# Side-chain changes in an antibody Fv against a PIN domain-containing protein

The site on this PIN domain-containing protein posed a problem of mixed chemistry: glutamates and aspartates lay among tyrosines, aliphatic side chains and exposed backbone. Covering such a surface displaces water from polar groups, a cost that the binder's own contacts must repay.

Target sequence: MKLLLDTQAFIWFSENDKSLSQKIKNEIEDTDNLIMVSIASLWEMTIKMGLGKLKLSCDIEKMIEKLYQNGFELLTILPDHLIKLSTLNLFHRNPFDRIIISQGLYENIRIISSDPIFDEYGVRRVWY

Starting Fv: VH: QVQLQQSGADLVRPGASVKLSCTASGFTYTSYLIHWVKQRPEQGLEWIGRIIIGRGAAKYAPKFQDKATLTADTSSNTAYLQLSSLTSEDTAVYYCGRISSLDSWGQGTTLTVSS VL: DIVMTQSQKLMSTSVGDRVSITCKASQIVGRYLAWYQQKPGQSPKPLIYLAKYRHTGVPDRFTGSGSGTDFTLTINNVQSDDLADYFCLQDWTARLTFGAGTKLELK

All structures and outcomes were computed from models of the binding interface, and none was measured. Binder residues are marked VH or VL and numbered sequentially along each chain; unmarked residues belong to the target. Each mutant was made from, and compared with, the best design so far, called the reference.

1. The first mutant had phenylalanine in place of VL Tyr53, a CDR-L2 residue that had rested on Leu78 and hydrogen-bonded to Asp80. For the Fv in complex with the target, this change was predicted to reduce affinity sharply, and it was discarded. No reliable binding geometry emerged. Because phenylalanine lacks only the hydroxyl, the bond to Asp80 probably mattered.

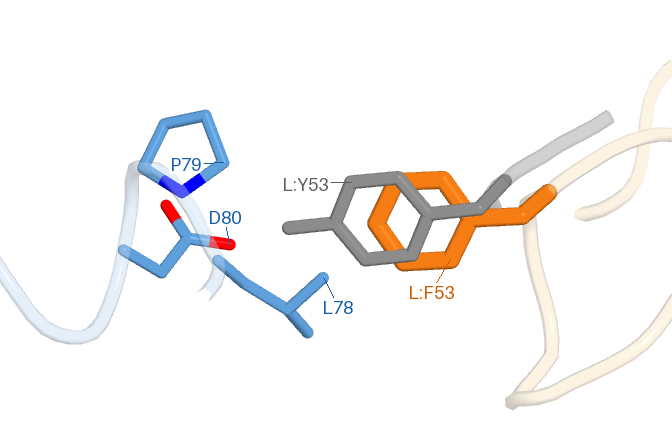
Phenylalanine in place of VL Tyr53 near Leu78, Pro79 and Asp80, with the old side chain gray, the new one orange and target residues blue. Here and below, any dashes link polar atoms that lie close in one sampled model; some don't hold up in repeat predictions, and the text doesn't count them.

2. This mutant combined tyrosine in place of VH Leu33 (CDR-H1), lysine in place of VH Ser100 (CDR-H3) and tryptophan in place of VL Arg31 (CDR-L1). The leucine had grazed Gly71 and Glu73, and the serine had hydrogen-bonded to Glu73. The arginine had lain against Tyr106, bonded to its backbone and formed a salt bridge with Glu107. Introducing the set greatly lowered predicted binding, so the reference stood. The complex could not be modelled with confidence. The larger side chains may have crowded the interface, but no single change could be blamed.

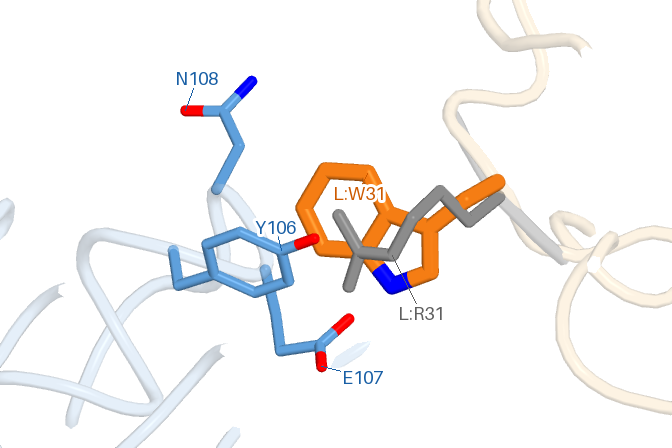
Tryptophan in place of VL Arg31, overlaid on the reference pose beside Tyr106, Glu107 and Asn108.

3. Next came asparagine in place of VH Ile52 (CDR-H2), lysine in place of VL Arg31 and glutamate in place of VL Asp91 (CDR-L3). The isoleucine had covered Gly71, the arginine had engaged Tyr106 and Glu107, and the aspartate's backbone had hydrogen-bonded to Lys2. Given these changes, binding was expected to be much diminished, and they were dropped. Without a dependable pose, the cause remained unresolved, although preserving the charges was evidently not enough.

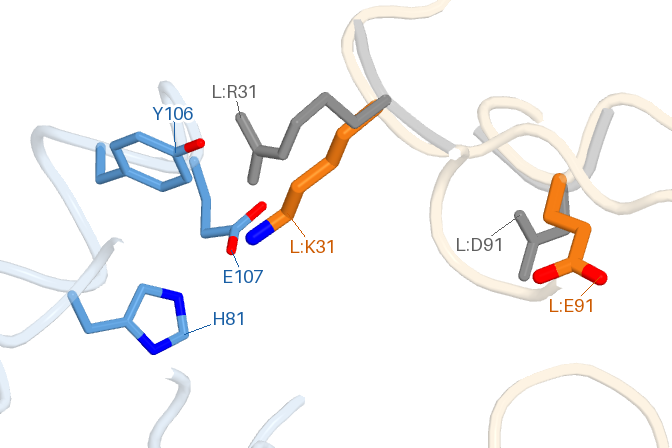
Lysine in place of VL Arg31 and glutamate in place of VL Asp91, overlaid on the reference pose near His81, Tyr106 and Glu107.

4. Arginine was put in place of VH Tyr32, which had leaned on Tyr68 and Gln69 from CDR-H1. The change was computed to be strongly affinity-enhancing, and the mutant became the reference. Arginine kept only the Tyr68 contact. VH Ser31 took over hydrogen bonding to Glu73 from VH Ser100, and VH Tyr29 lost its packing against Tyr68. These contacts did not explain so large a gain. A positive charge may have suited the acidic surroundings, including Glu65, though no salt bridge appeared.

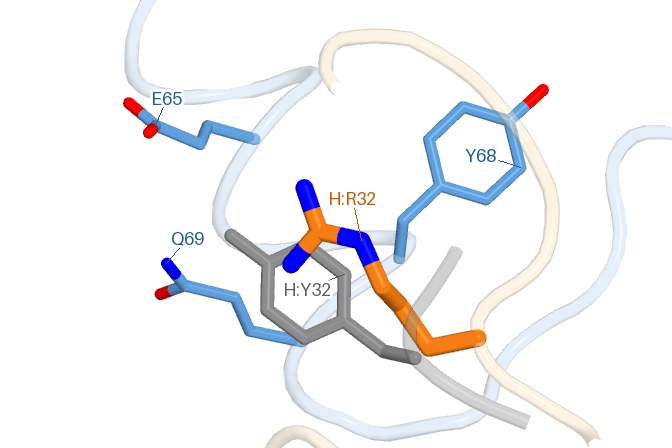
Arginine in place of VH Tyr32, with Glu65, Tyr68 and Gln69.

5. This mutant carried histidine in place of VL Tyr32, a CDR-L1 residue that had contacted Lys2 and Ile109 and hydrogen-bonded to Glu107. Introducing histidine raised predicted binding, and the change was carried forward. The new ring lay against Lys2 and hydrogen-bonded to it and to the Glu107 backbone. Packing appeared between VH Lys59 and Asp32, VL Leu50 and Glu107, and VL Tyr53 and Pro79, while VL Trp92 left Lys2. The smaller ring, able to both donate and accept hydrogen bonds, probably allowed a closer fit.

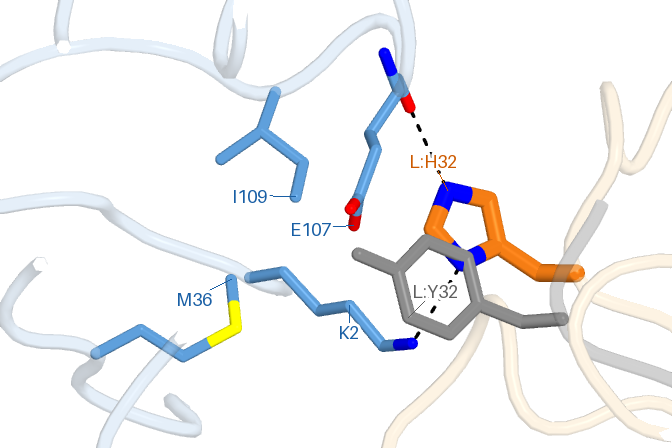
Histidine in place of VL Tyr32, with Lys2, Met36, Glu107 and Ile109.

6. Arginine was tested in place of VL Tyr53, which by then covered Leu78 and Pro79 and hydrogen-bonded to the side chain and backbone of Asp80. Given this change, expected binding was greatly diminished, and tyrosine stayed. Arginine touched Leu78 and formed a salt bridge with Asp80, but gave up Pro79 and the backbone bond. Elsewhere, VH Tyr29 left Glu61, VH Lys59 reached Thr31, and Glu73 passed back from VH Ser31 to VH Ser100. Taken with the phenylalanine result, this suggested that the position needed ring and hydroxyl together.

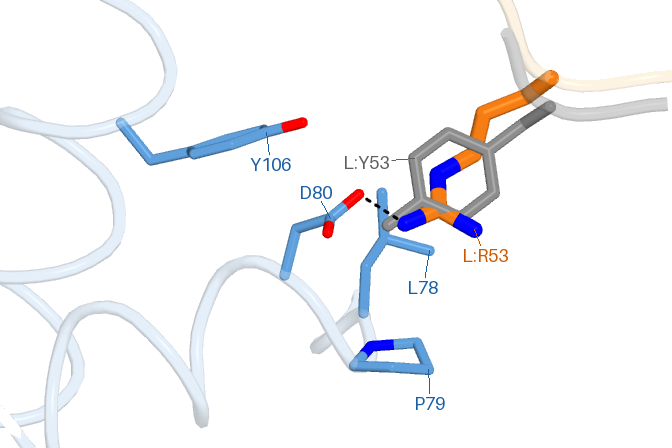
Arginine in place of VL Tyr53, with Leu78, Pro79, Asp80 and Tyr106.

7. Glycine stood in place of VH Arg55, a CDR-H2 residue that had lain along Asn70 and hydrogen-bonded to the backbones of Glu29 and Asn70. In the modelled complex this was an affinity-reducing change, and it was not kept. Glycine made no persistent contact with the target. The long arginine side chain had probably secured this loop by bridging separate stretches of target backbone.

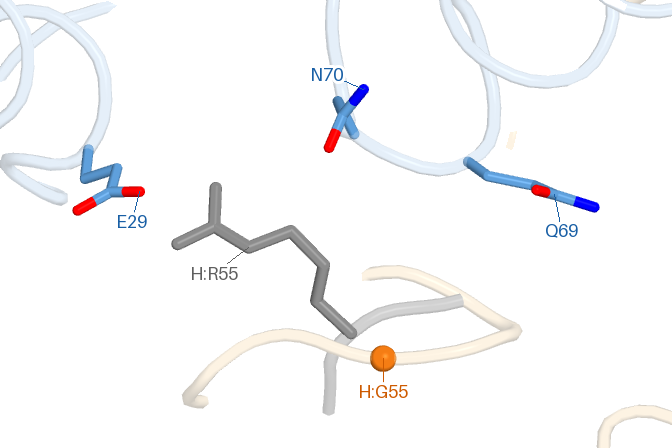
Glycine in place of VH Arg55, with Glu29, Gln69 and Asn70.

8. This mutant had threonine in place of VH Ser31, the CDR-H1 residue hydrogen-bonded to Glu73. Introducing threonine lowered computed binding, leaving the reference unchanged. Despite retaining a hydroxyl, it only brushed Tyr68 and Phe72. Its extra methyl may have disfavored the bonding geometry, and the likely cost was losing the Glu73 bond with nothing gained in return.

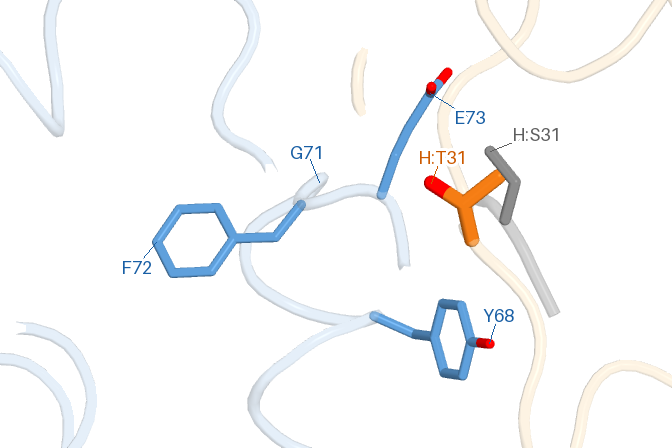
Threonine in place of VH Ser31, with Tyr68, Gly71, Phe72 and Glu73.

9. Serine was put in place of VL Lys52, which had formed a salt bridge with Asp80 from CDR-L2. Given serine, binding was expected to be essentially unaltered, and the reference was retained. The short side chain had no lasting target contact. The salt bridge apparently contributed little, perhaps because its attraction barely repaid the cost of removing water from the charges.

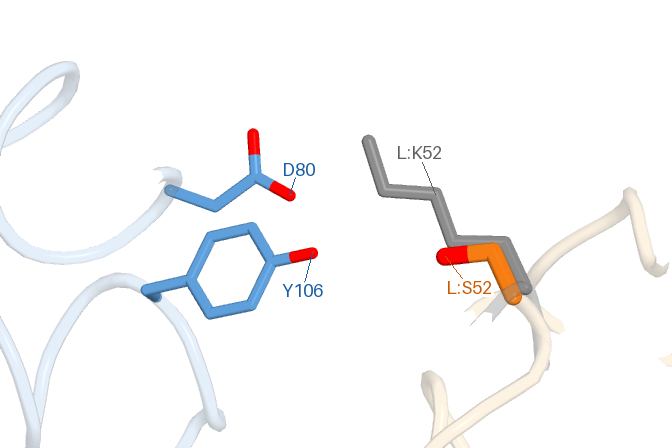
Serine in place of VL Lys52, with Asp80 and Tyr106.

10. Leucine was tried in place of VL Arg31, which in this reference simply rested against Tyr106. For the complex, the change was predicted to be roughly affinity-neutral, and it was not adopted. Leucine preserved that contact, while VH Lys59 lost its packing against Asp32. In this background, a hydrocarbon surface beside Tyr106 seemed sufficient without the charge.

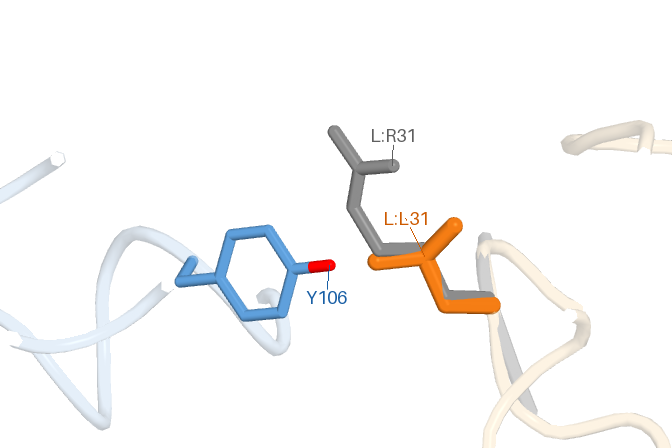
Leucine in place of VL Arg31, with Tyr106.

11. This mutant carried phenylalanine in place of VH Thr30, a CDR-H1 residue in marginal contact with Tyr68. Introducing the ring left predicted binding about intact, and the reference stood. Phenylalanine likewise only skimmed Tyr68, so its bulk probably added little buried surface. Glu73 exchanged its hydrogen bond to VH Ser31 for one to VH Ser100.

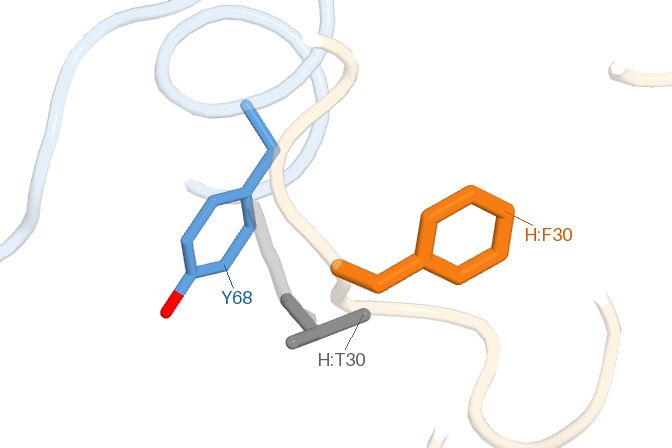
Phenylalanine in place of VH Thr30, with Tyr68.

12. Asparagine in place of VH Leu33 was combined with asparagine in place of VL Gly30 (CDR-L1) and serine in place of VL Lys52. The leucine had lightly contacted Leu34, Gly71 and Glu73, the glycine had lacked a stable partner, and the lysine had paired with Asp80. Given these changes, expected binding was improved, and the mutant became the reference. VH Asn33 sat against Gly71 and hydrogen-bonded to its backbone and to Glu73, while VL Asn30 met Asn108. VL Ser52 gave up the salt bridge, and VH Arg55 lost its bond to the Asn70 backbone. Since the serine alone had been neutral, the gain probably came from one or both asparagines, whose effects were not separated.

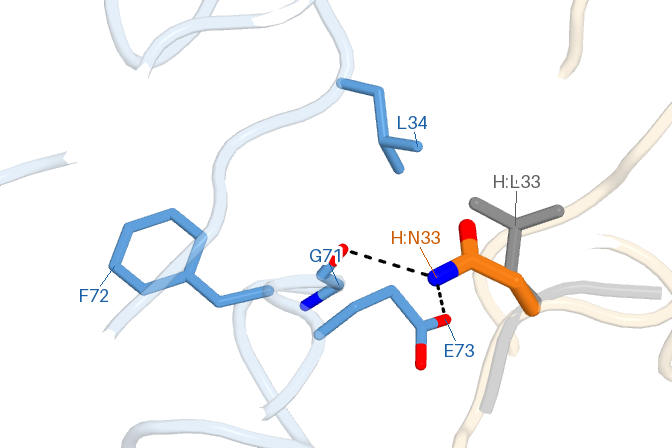
Asparagine in place of VH Leu33, with Leu34, Gly71, Phe72 and Glu73.

13. Arginine was put in place of VH Lys59, the CDR-H2 salt-bridge partner of Asp32. The change was modelled as approximately affinity-neutral, and lysine remained. Arginine kept the bridge and added packing against Asp32, suggesting that either positive side chain could serve.

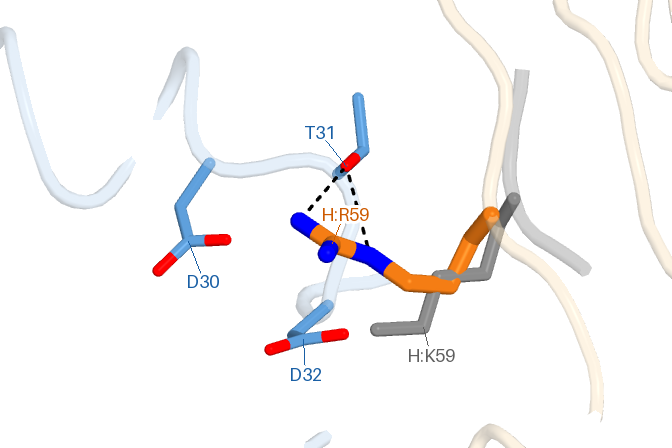
Arginine in place of VH Lys59, with Asp30, Thr31 and Asp32.

14. Methionine was tested in place of VH Ser31, which was still hydrogen-bonded to Glu73. Introducing it left computed binding about the same, and it was not retained. Methionine merely grazed Tyr68. VH Asn33 also lost its bond to Glu73, VH Tyr29 lost its bond to Glu61, and VL Trp92 moved from Asn108 to Lys2. However, VH Ser100 engaged Glu73 through its backbone and side chain. This compensation, absent with threonine, may explain the different outcomes.

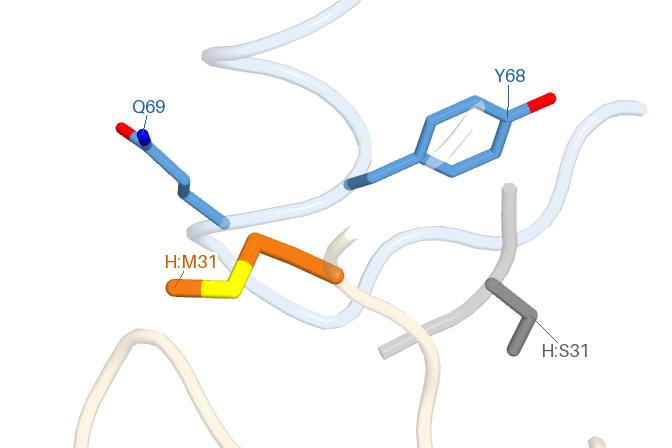
Methionine in place of VH Ser31 near Tyr68 and Gln69, with the reference binder overlaid on the mutant's pose.

The best design overall was mutant 12: VH: QVQLQQSGADLVRPGASVKLSCTASGFTYTSRNIHWVKQRPEQGLEWIGRIIIGRGAAKYAPKFQDKATLTADTSSNTAYLQLSSLTSEDTAVYYCGRISSLDSWGQGTTLTVSS VL: DIVMTQSQKLMSTSVGDRVSITCKASQIVNRHLAWYQQKPGQSPKPLIYLASYRHTGVPDRFTGSGSGTDFTLTINNVQSDDLADYFCLQDWTARLTFGAGTKLELK

It differed from the start by VH Arg32, VH Asn33, VL Asn30, VL His32 and VL Ser52. Its interface was modelled with confidence, and its predicted binding was far better than that of the starting Fv.

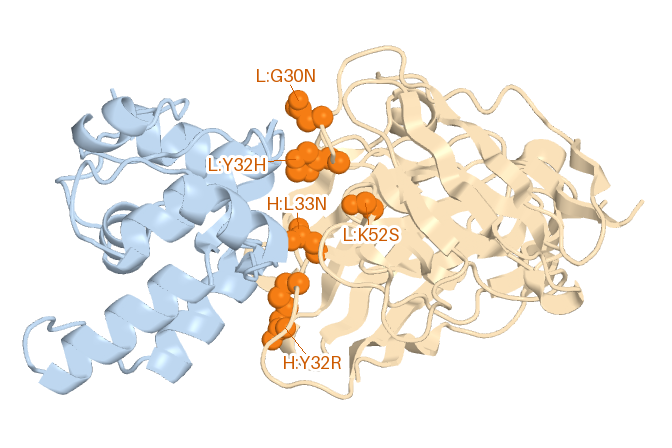
The whole final complex, with the target pale blue, the binder pale orange and the side chains that differ from the start as orange spheres.

On VL, the predictions favored tyrosine at position 53, with its ring over Leu78 and Pro79 and its hydroxyl available to Asp80, and histidine at position 32, between Lys2 and Glu107. On VH, they favored arginine at position 32, against Tyr68, and at position 55, reaching the target backbone. They also favored a small, neutral hydrogen-bond donor for Glu73, whether VH Ser31 or VH Ser100, and, as a pair, VH Asn33 and VL Asn30 facing Gly71 and Asn108. There was latitude for phenylalanine at VH 30, arginine at VH 59, leucine at VL 31 and serine at VL 52.

The predictions argued against removing the hydroxyl of VL Tyr53 or trading its ring for a charge, removing the VH Arg55 side chain, losing a bond to Glu73 without replacement, and repeating the combinations in mutants 2 and 3. Although the site was acidic, they favored well-placed hydrogen bonds with close packing more consistently than salt bridges.